A binding site made of loops, where charged side chains lie among exposed nonpolar and aromatic ones, poses a double chemical problem. A binder must cover the nonpolar groups while supplying partners for any polar groups it takes out of water. Our target, a pentapeptide repeat-containing protein from the Terrabacteria group, presents such a site. All the complexes here are computer models, so the binding outcomes drawn from them are predictions, not measurements.

Target sequence: MTKKLKDKDLRATDFRGAYLIAADMRNTDLRAVNFIGADLRDTDFSGANLSTSMYLTQMQINSAKGDVKTLLPSHIQRPSHWIN

Starting binder, a helical minibinder of 81 residues: MKLKKVKESDLKEFRELIRRLNNAETIEEAADLLLKFDLARASGKMDDDVFNGIIKETVRELKDDKIFDAFFEEVNKKIQQ

A model of the two together, with the target as the first chain:
């Protein structure tokens, strides 16, 4: 089941434990979002602003997709498999 | 649980700080209080929905993007500690 969340302002959304596998989250504003326990495998964050998303882990982001425009929290390294 | 009654003075202080956020000191003080609420949530002393409501209220109050980003960057920094 693919969630269609592209271009939305999702600030402060509670995504605790959310099933977001392969969700389309391109160009979303995800500041202050709670990602505790969320499954982000293959979630597309291209162009999204995660810079102040809360509780993101490196493993969650490594499992996701993104691009050079994706903004990440300072404790998260951009995965090398994110091209562009 | 009596989390709201026990924490009313902290919540009042937090809301006051958020209204007047204008420098690094007030940002750090407000972030400390938000993390105190998060610790209460994590320990079962505050409902998750109550904490999430505080976050949503804060987002509504912080209309200046620079202040918004600075505040939640400080929050994230403290979470990582």
């Amino acid at each position: 089941m693919t969630k269609k969340l592209k271009d939305k302002d999702l600030r402060a959304t509670d995504f605790r434990g959310a099933y977001l596998i392969a969700a389309d989250m391109r160009n979303t504003d995800l500041r202050a979002v709670n990602f505790i326990g969320a499954d982000l495998r293959d979630t597309d964050f291209s162009g999204a602003n995660l810079s102040t998303s809360m509780y993101l882990t490196q493993m969650q982001i490594n499992s996701a997709k993104g691009d050079v425009k994706t903004l990440l929290p300072s404790h998260i390294q951009r995965p090398s498999h994110w091209i562009n | 649980m009596k989390l709201k009654k026990v924490k009313e003075s902290d919540l009042k202080e937090f809301r006051e700080l958020i209204r007047r956020l204008n420098n690094a000191e007030t940002i750090e003080e407000a972030a400390d209080l938000l993390l105190k609420f998060d610790l209460a949530r994590a320990s079962g002393k505050m409902d998750d929905d109550v904490f999430n409501g505080i976050i949503k209220e804060t987002v509504r109050e912080l209309k200046d993007d620079k202040i918004f980003d600075a505040f939640f960057e400080e929050v994230n920094k403290k979470i990582q500690q």

The binder meets the target with helices 2, 3 and 4. Each mutant is built on the running best and compared with it.

After L34F, the binder shows a predicted gain in affinity over the starting design. Leu34, in helix 2, has no steady contact with the target, whereas phenylalanine reaches target Met54, and binder Phe72 now touches that methionine too. Aromatic rings pack well against methionine's polarizable side chain, which probably explains the gain. Phe34 is carried forward.

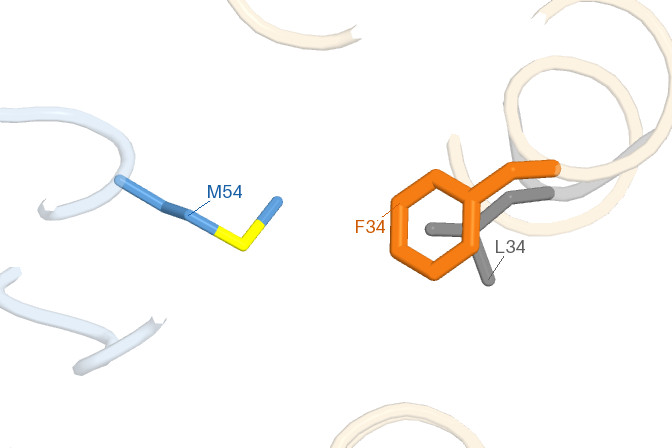
L34F beside target Met54, with the old side chain gray, the new one orange and the target blue. Dashes in these pictures mark polar contacts in a single prediction; the text follows the consensus of the predictions, so the two can differ.

V75Y is predicted to be affinity-reducing. Binder Val75, in helix 4, only grazes target Met54, and tyrosine rests against it. Despite some new contacts nearby, binder Phe72 leaves Met54, Asn76 loses its hydrogen bond to the backbone of target Ser53, and Ile79 leaves target Tyr55. The bulky ring seems to displace its own helix.

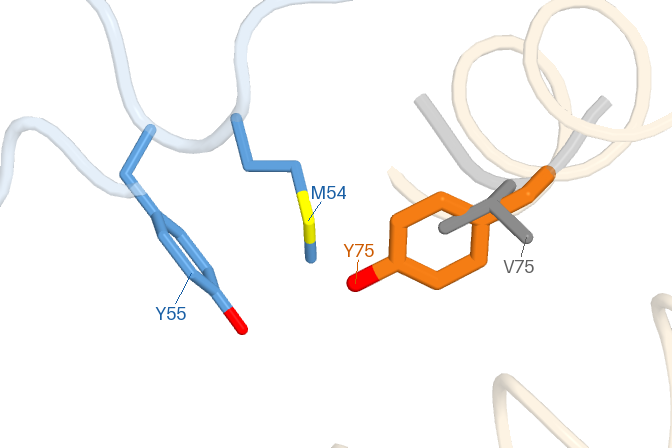
V75Y with target Met54 and Tyr55.

After D48F, D49E and F72L together, the predicted affinity is much lower. Binder Asp48 and Asp49, in helix 3, form salt bridges with target Arg16, while Phe72, in helix 4, covers target Ala32, Thr52 and Met54. The mutant gives up a charge and the ring at 72, but it has no reliable modelled position on the target, and we cannot divide the blame.

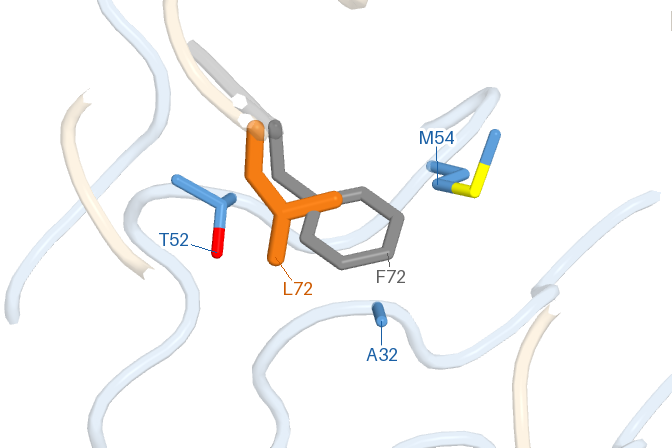
F72L with target Ala32, Thr52 and Met54.

Binding-wise, the mutant with F51V, F68Y and Q80R is predicted to be severely impaired. In the running best, binder Phe51 lies against target Tyr55, Phe68 against target Arg11 and Arg31, and Gln80 against target His75. No dependable complex emerges after the substitutions, so their separate effects are unknown.

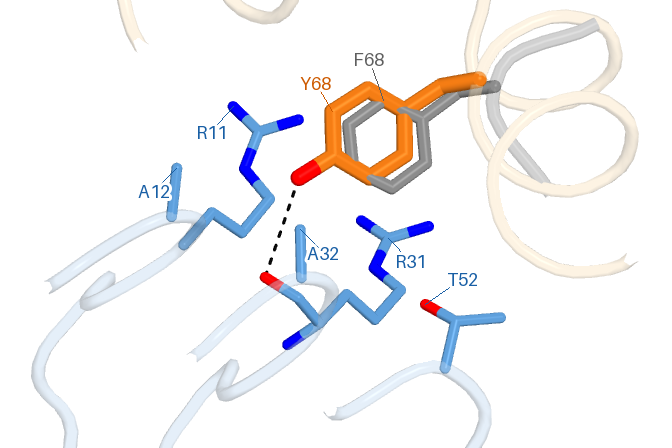
F68Y with target Arg11, Ala12, Arg31, Ala32 and Thr52.

The mutant with V59Q, D65L and F72I, set against the running best, is a far weaker predicted binder. It puts a polar group where binder Val59 touches target Ala12, removes the charge that pairs binder Asp65 with target Arg31, and takes away the ring at 72. Any of these might matter, and the model fails to settle on a binding mode.

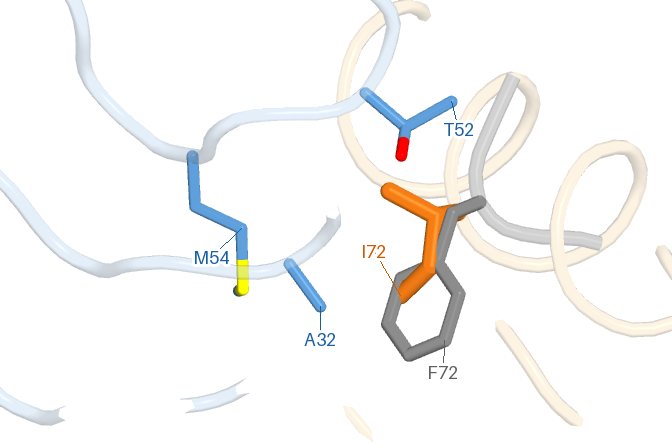
F72I with target Ala32, Thr52 and Met54.

After I55V, D65N and F68W, the binder shows a large predicted loss in affinity. Binder Ile55, which contacts target Ala12 and Met54, is shortened. Beside target Arg31, position 65 loses its charge and the ring at 68 grows. The complex is again too uncertain to interpret.

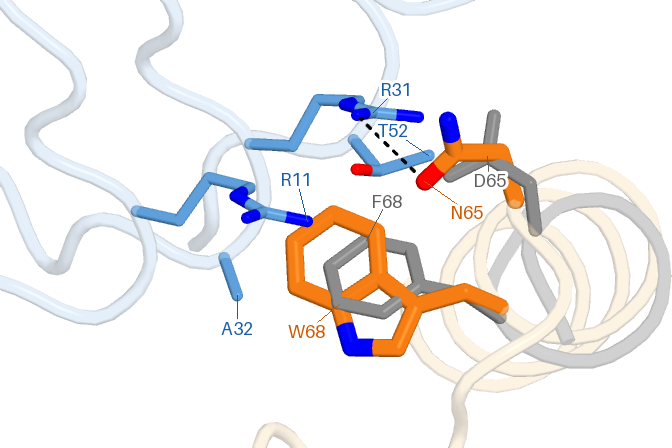
F68W and D65N with target Arg11, Arg31, Ala32 and Thr52.

V59A is predicted to be affinity-enhancing. In helix 3, valine presses on target Ala12, which alanine scarcely reaches. Binder Asn52 takes over from Asp48 in packing against target Arg16, while losing its hydrogen bond to target Asp14. A smaller side chain may let the helix settle better, though the contacts offer no clear explanation. Ala59 joins Phe34 in the running best.

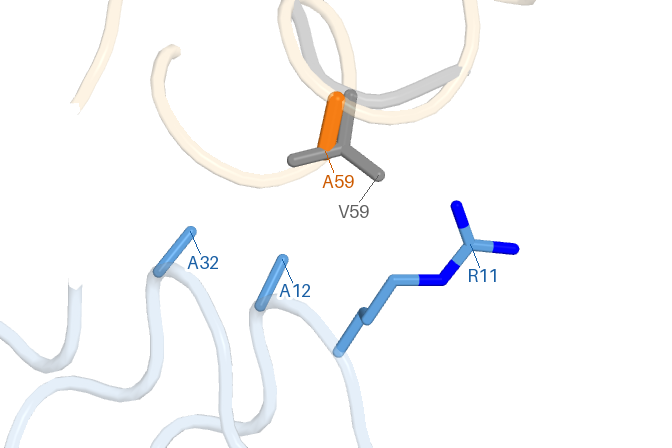
V59A with target Arg11, Ala12 and Ala32.

After F72I alone, the predicted affinity is much lower. Phenylalanine spans target Ala32, Thr52 and Met54, but with isoleucine the binder cannot be placed with any certainty. Since both residues are hydrophobic, we infer that the ring's size and shape matter. This substitution could also account by itself for the earlier loss in which it took part.

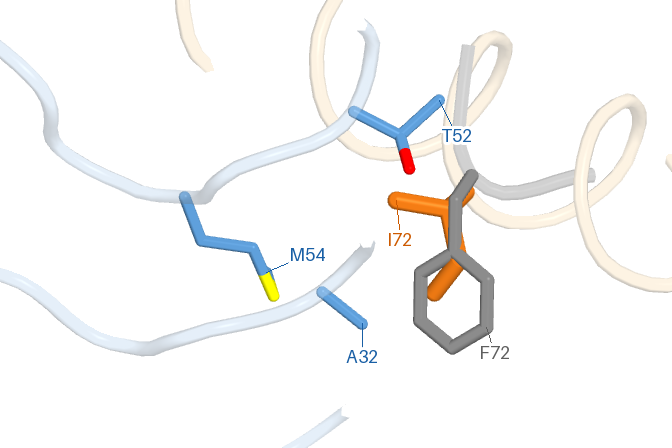
F72I with target Ala32, Thr52 and Met54.

Binding-wise, the Q80N mutant is predicted to be essentially unchanged. At the end of helix 4, the shorter amide keeps glutamine's contact with target His75 and adds a hydrogen bond to it. An exposed hydrogen bond often merely replaces one to water. The running best retains Gln80.

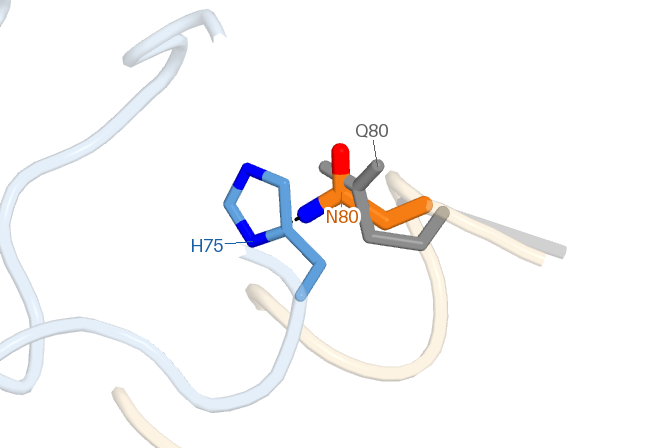
Q80N with target His75.

The mutant with L3V, F51H and Q80N, set against the running best, is a far stronger predicted binder. Binder position 3, in a loop, has no steady target contact before or after. His51 keeps a ring against target Tyr55 and adds a hydrogen bond to it, while Asn80 again bonds to target His75.

Elsewhere, binder Arg41 reaches target Ile36, Lys56 hydrogen-bonds to the backbone of target Ala12, and Phe68 leaves target Arg11. Binder Asp48 trades its salt bridge with target Arg16 for a backbone hydrogen bond, and Asp49 moves clear of the like-charged target Asp14. His51 is a plausible source of the gain, but it is never tested alone. All three substitutions are carried forward.

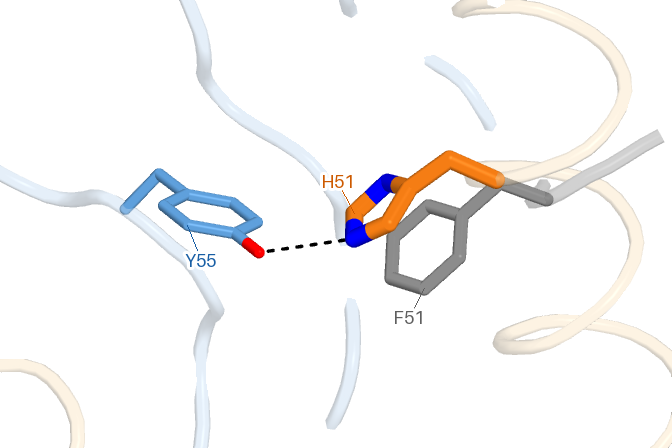
F51H with target Tyr55.

After T58V, the binder shows a predicted loss in affinity relative to this new running best. Neither threonine nor valine at this helix 3 position touches the target steadily, so the contacts do not explain the cost of replacing a hydroxyl with a methyl.

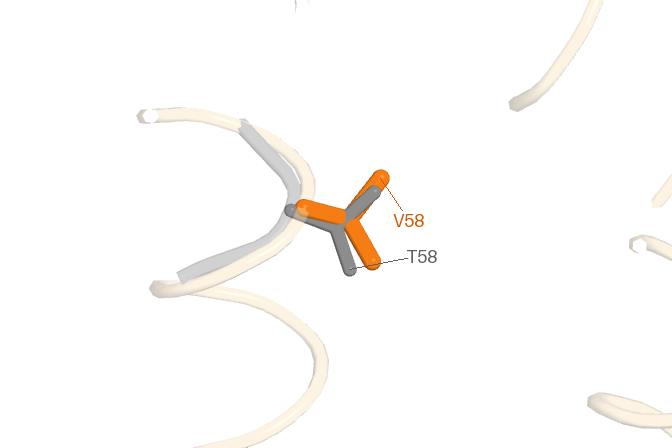
T58V, with no target residue near enough to draw.

L33I is predicted to be roughly affinity-neutral. It swaps hydrophobic isomers at a helix 2 position that makes no lasting target contact in either form. Leu33 stays.

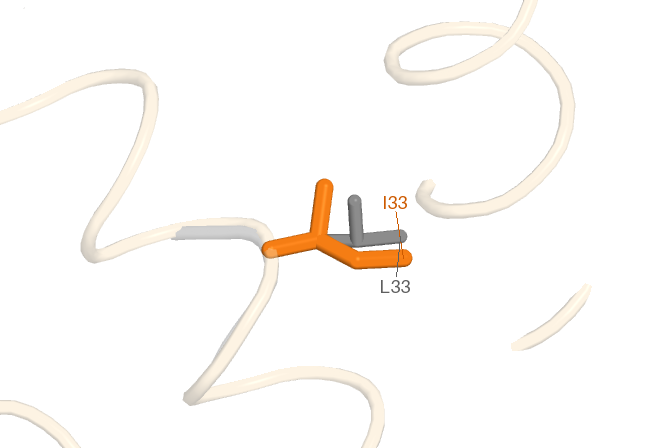
L33I, with no target residue near enough to draw.

After F34V, D38S and I55L, the predicted affinity is much lower. Binder Val34 no longer reaches target Met54, and Ser38 loses the hydrogen bond and packing that aspartate makes with target Tyr55. Leu55 still touches Met54, but binder Arg41 leaves target Ile36, and new contacts from binder Met46 and Asp47 do not compensate. Helix 2 appears to lose its grip, although no single substitution can be blamed.

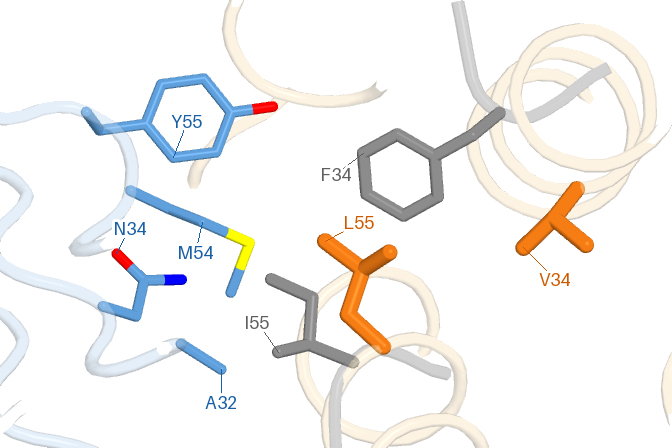
I55L and F34V with target Ala32, Asn34, Met54 and Tyr55.

Binding-wise, the D32S mutant is predicted to be impaired. This helix 2 position has no steady target contact with either side chain. Removing a negative charge might weaken long-range attraction to the site's arginines, but that is conjecture.

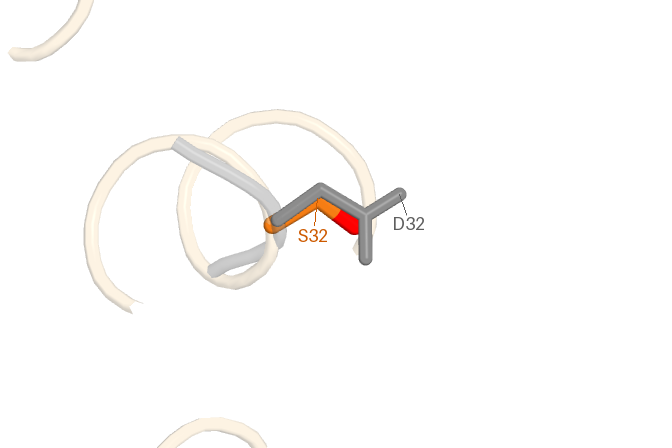
D32S, with no target residue near enough to draw.

The F72H mutant, set against the running best, is a much weaker predicted binder. Histidine still contacts target Ala32 and Thr52 but misses Met54. Binder Val75, which touches Met54 in the running best, also lets go, and the Lys56 bond to target Ala12 disappears. A smaller, polar ring seems a poor substitute in this nonpolar cluster.

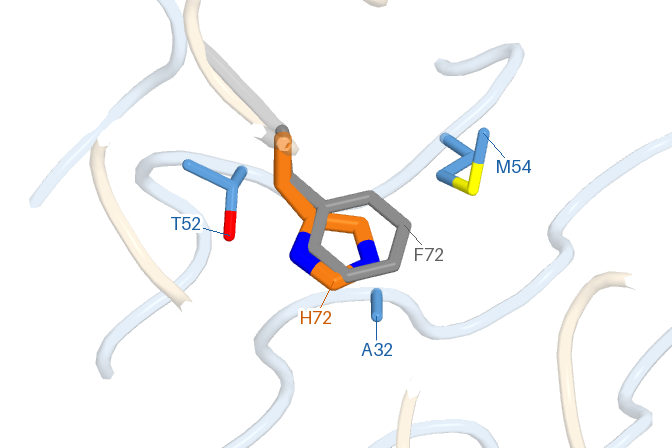
F72H with target Ala32, Thr52 and Met54.

After R41S, the binder shows a large predicted loss in affinity. From helix 2, Arg41 lies across target Ile36 and Tyr55, and serine reaches neither. Binder His51 also loses both its packing and its hydrogen bond with Tyr55, and the Lys56 bond goes too. Arginine probably serves here as a long packing surface that supports its neighbors.

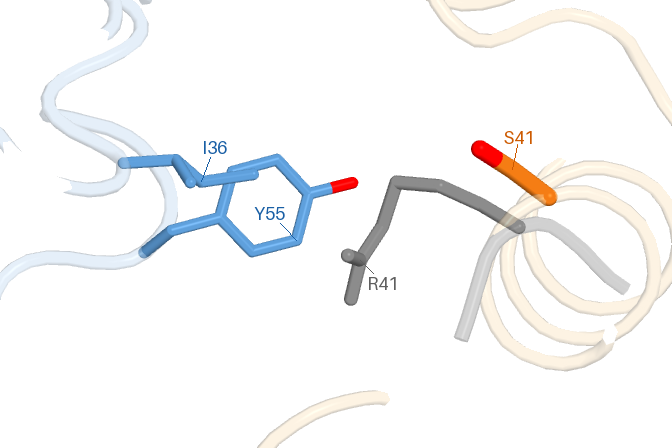
R41S with target Ile36 and Tyr55.

I55V is predicted to be strongly affinity-reducing. Valine, one carbon shorter, still touches target Met54 from helix 3. Yet binder Val75 loses that methionine and Lys56 loses the backbone of target Ala12, while the older Asp48 salt bridge to target Arg16 returns. Isoleucine's exact shape may set how the helices sit on the target.

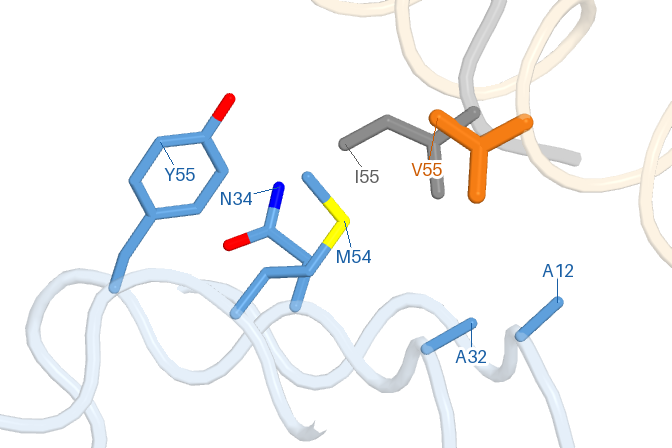
I55V with target Ala12, Ala32, Asn34, Met54 and Tyr55.

After F68L, the predicted affinity is lower. Binder Phe68, in helix 4, contacts target Arg31 and Ala32, and leucine keeps only Arg31. The broad ring presumably covers more surface and suits the arginine better than an aliphatic group does.

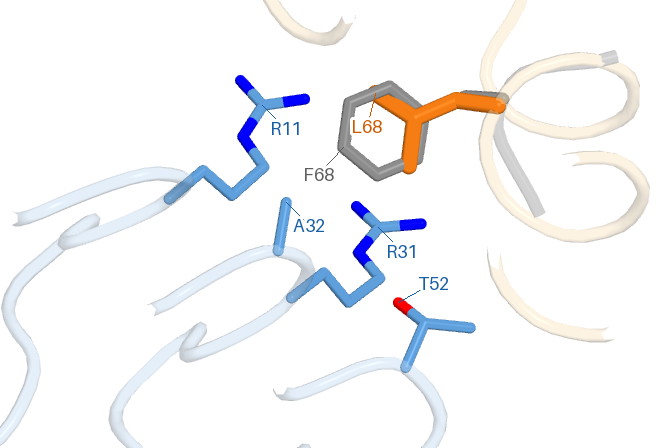
F68L with target Arg11, Arg31, Ala32 and Thr52.

Binding-wise, the F72T mutant is predicted to be severely impaired. A small, polar side chain replaces the ring over target Ala32, Thr52 and Met54, and no trustworthy complex results. Like isoleucine and histidine, threonine apparently cannot supply the broad nonpolar face this position needs.

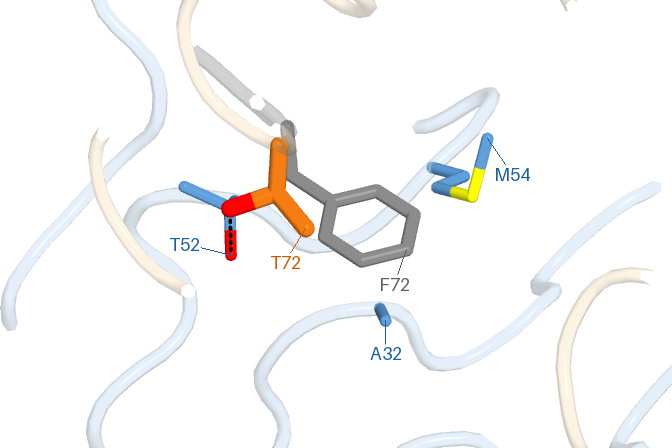
F72T with target Ala32, Thr52 and Met54.

The best design overall carries L3V, L34F, F51H, V59A and Q80N. Its interface is modelled with confidence, and it is predicted to bind far better than the starting design.

Final sequence: MKVKKVKESDLKEFRELIRRLNNAETIEEAADLFLKFDLARASGKMDDDVHNGIIKETARELKDDKIFDAFFEEVNKKINQ

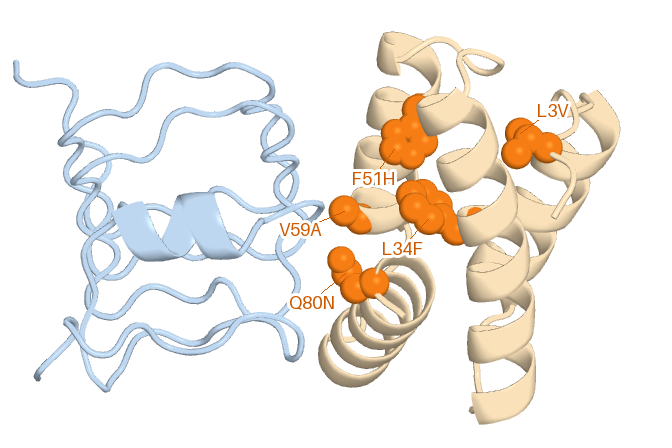
The final complex, with the target pale blue, the binder pale orange and the side chains that differ from the start as orange spheres.

The predictions favor a binder that surrounds target Met54 with closely fitted nonpolar side chains: phenylalanine at 34 and especially 72, isoleucine at 55, and valine rather than a bulky ring at 75. Around target Tyr55, they favor the long Arg41, in a model where binder Asp38 and His51 both pack and hydrogen-bond. They also prefer phenylalanine at 68, against target Arg31 and Ala32, and a small alanine at 59.

Polar contacts complete the modelled interface, though their individual worth is less certain. Binder Asp65 and Asp69 pair with target Arg31, and Asp49 with target Arg16, while binder Asn52, Lys56, Asn76 and Asn80 supply hydrogen bonds. The predictions argue against shrinking binder positions 41, 55, 68 or 72, making 72 polar, or assuming that residues without target contacts, such as Asp32 and Thr58, are free to change.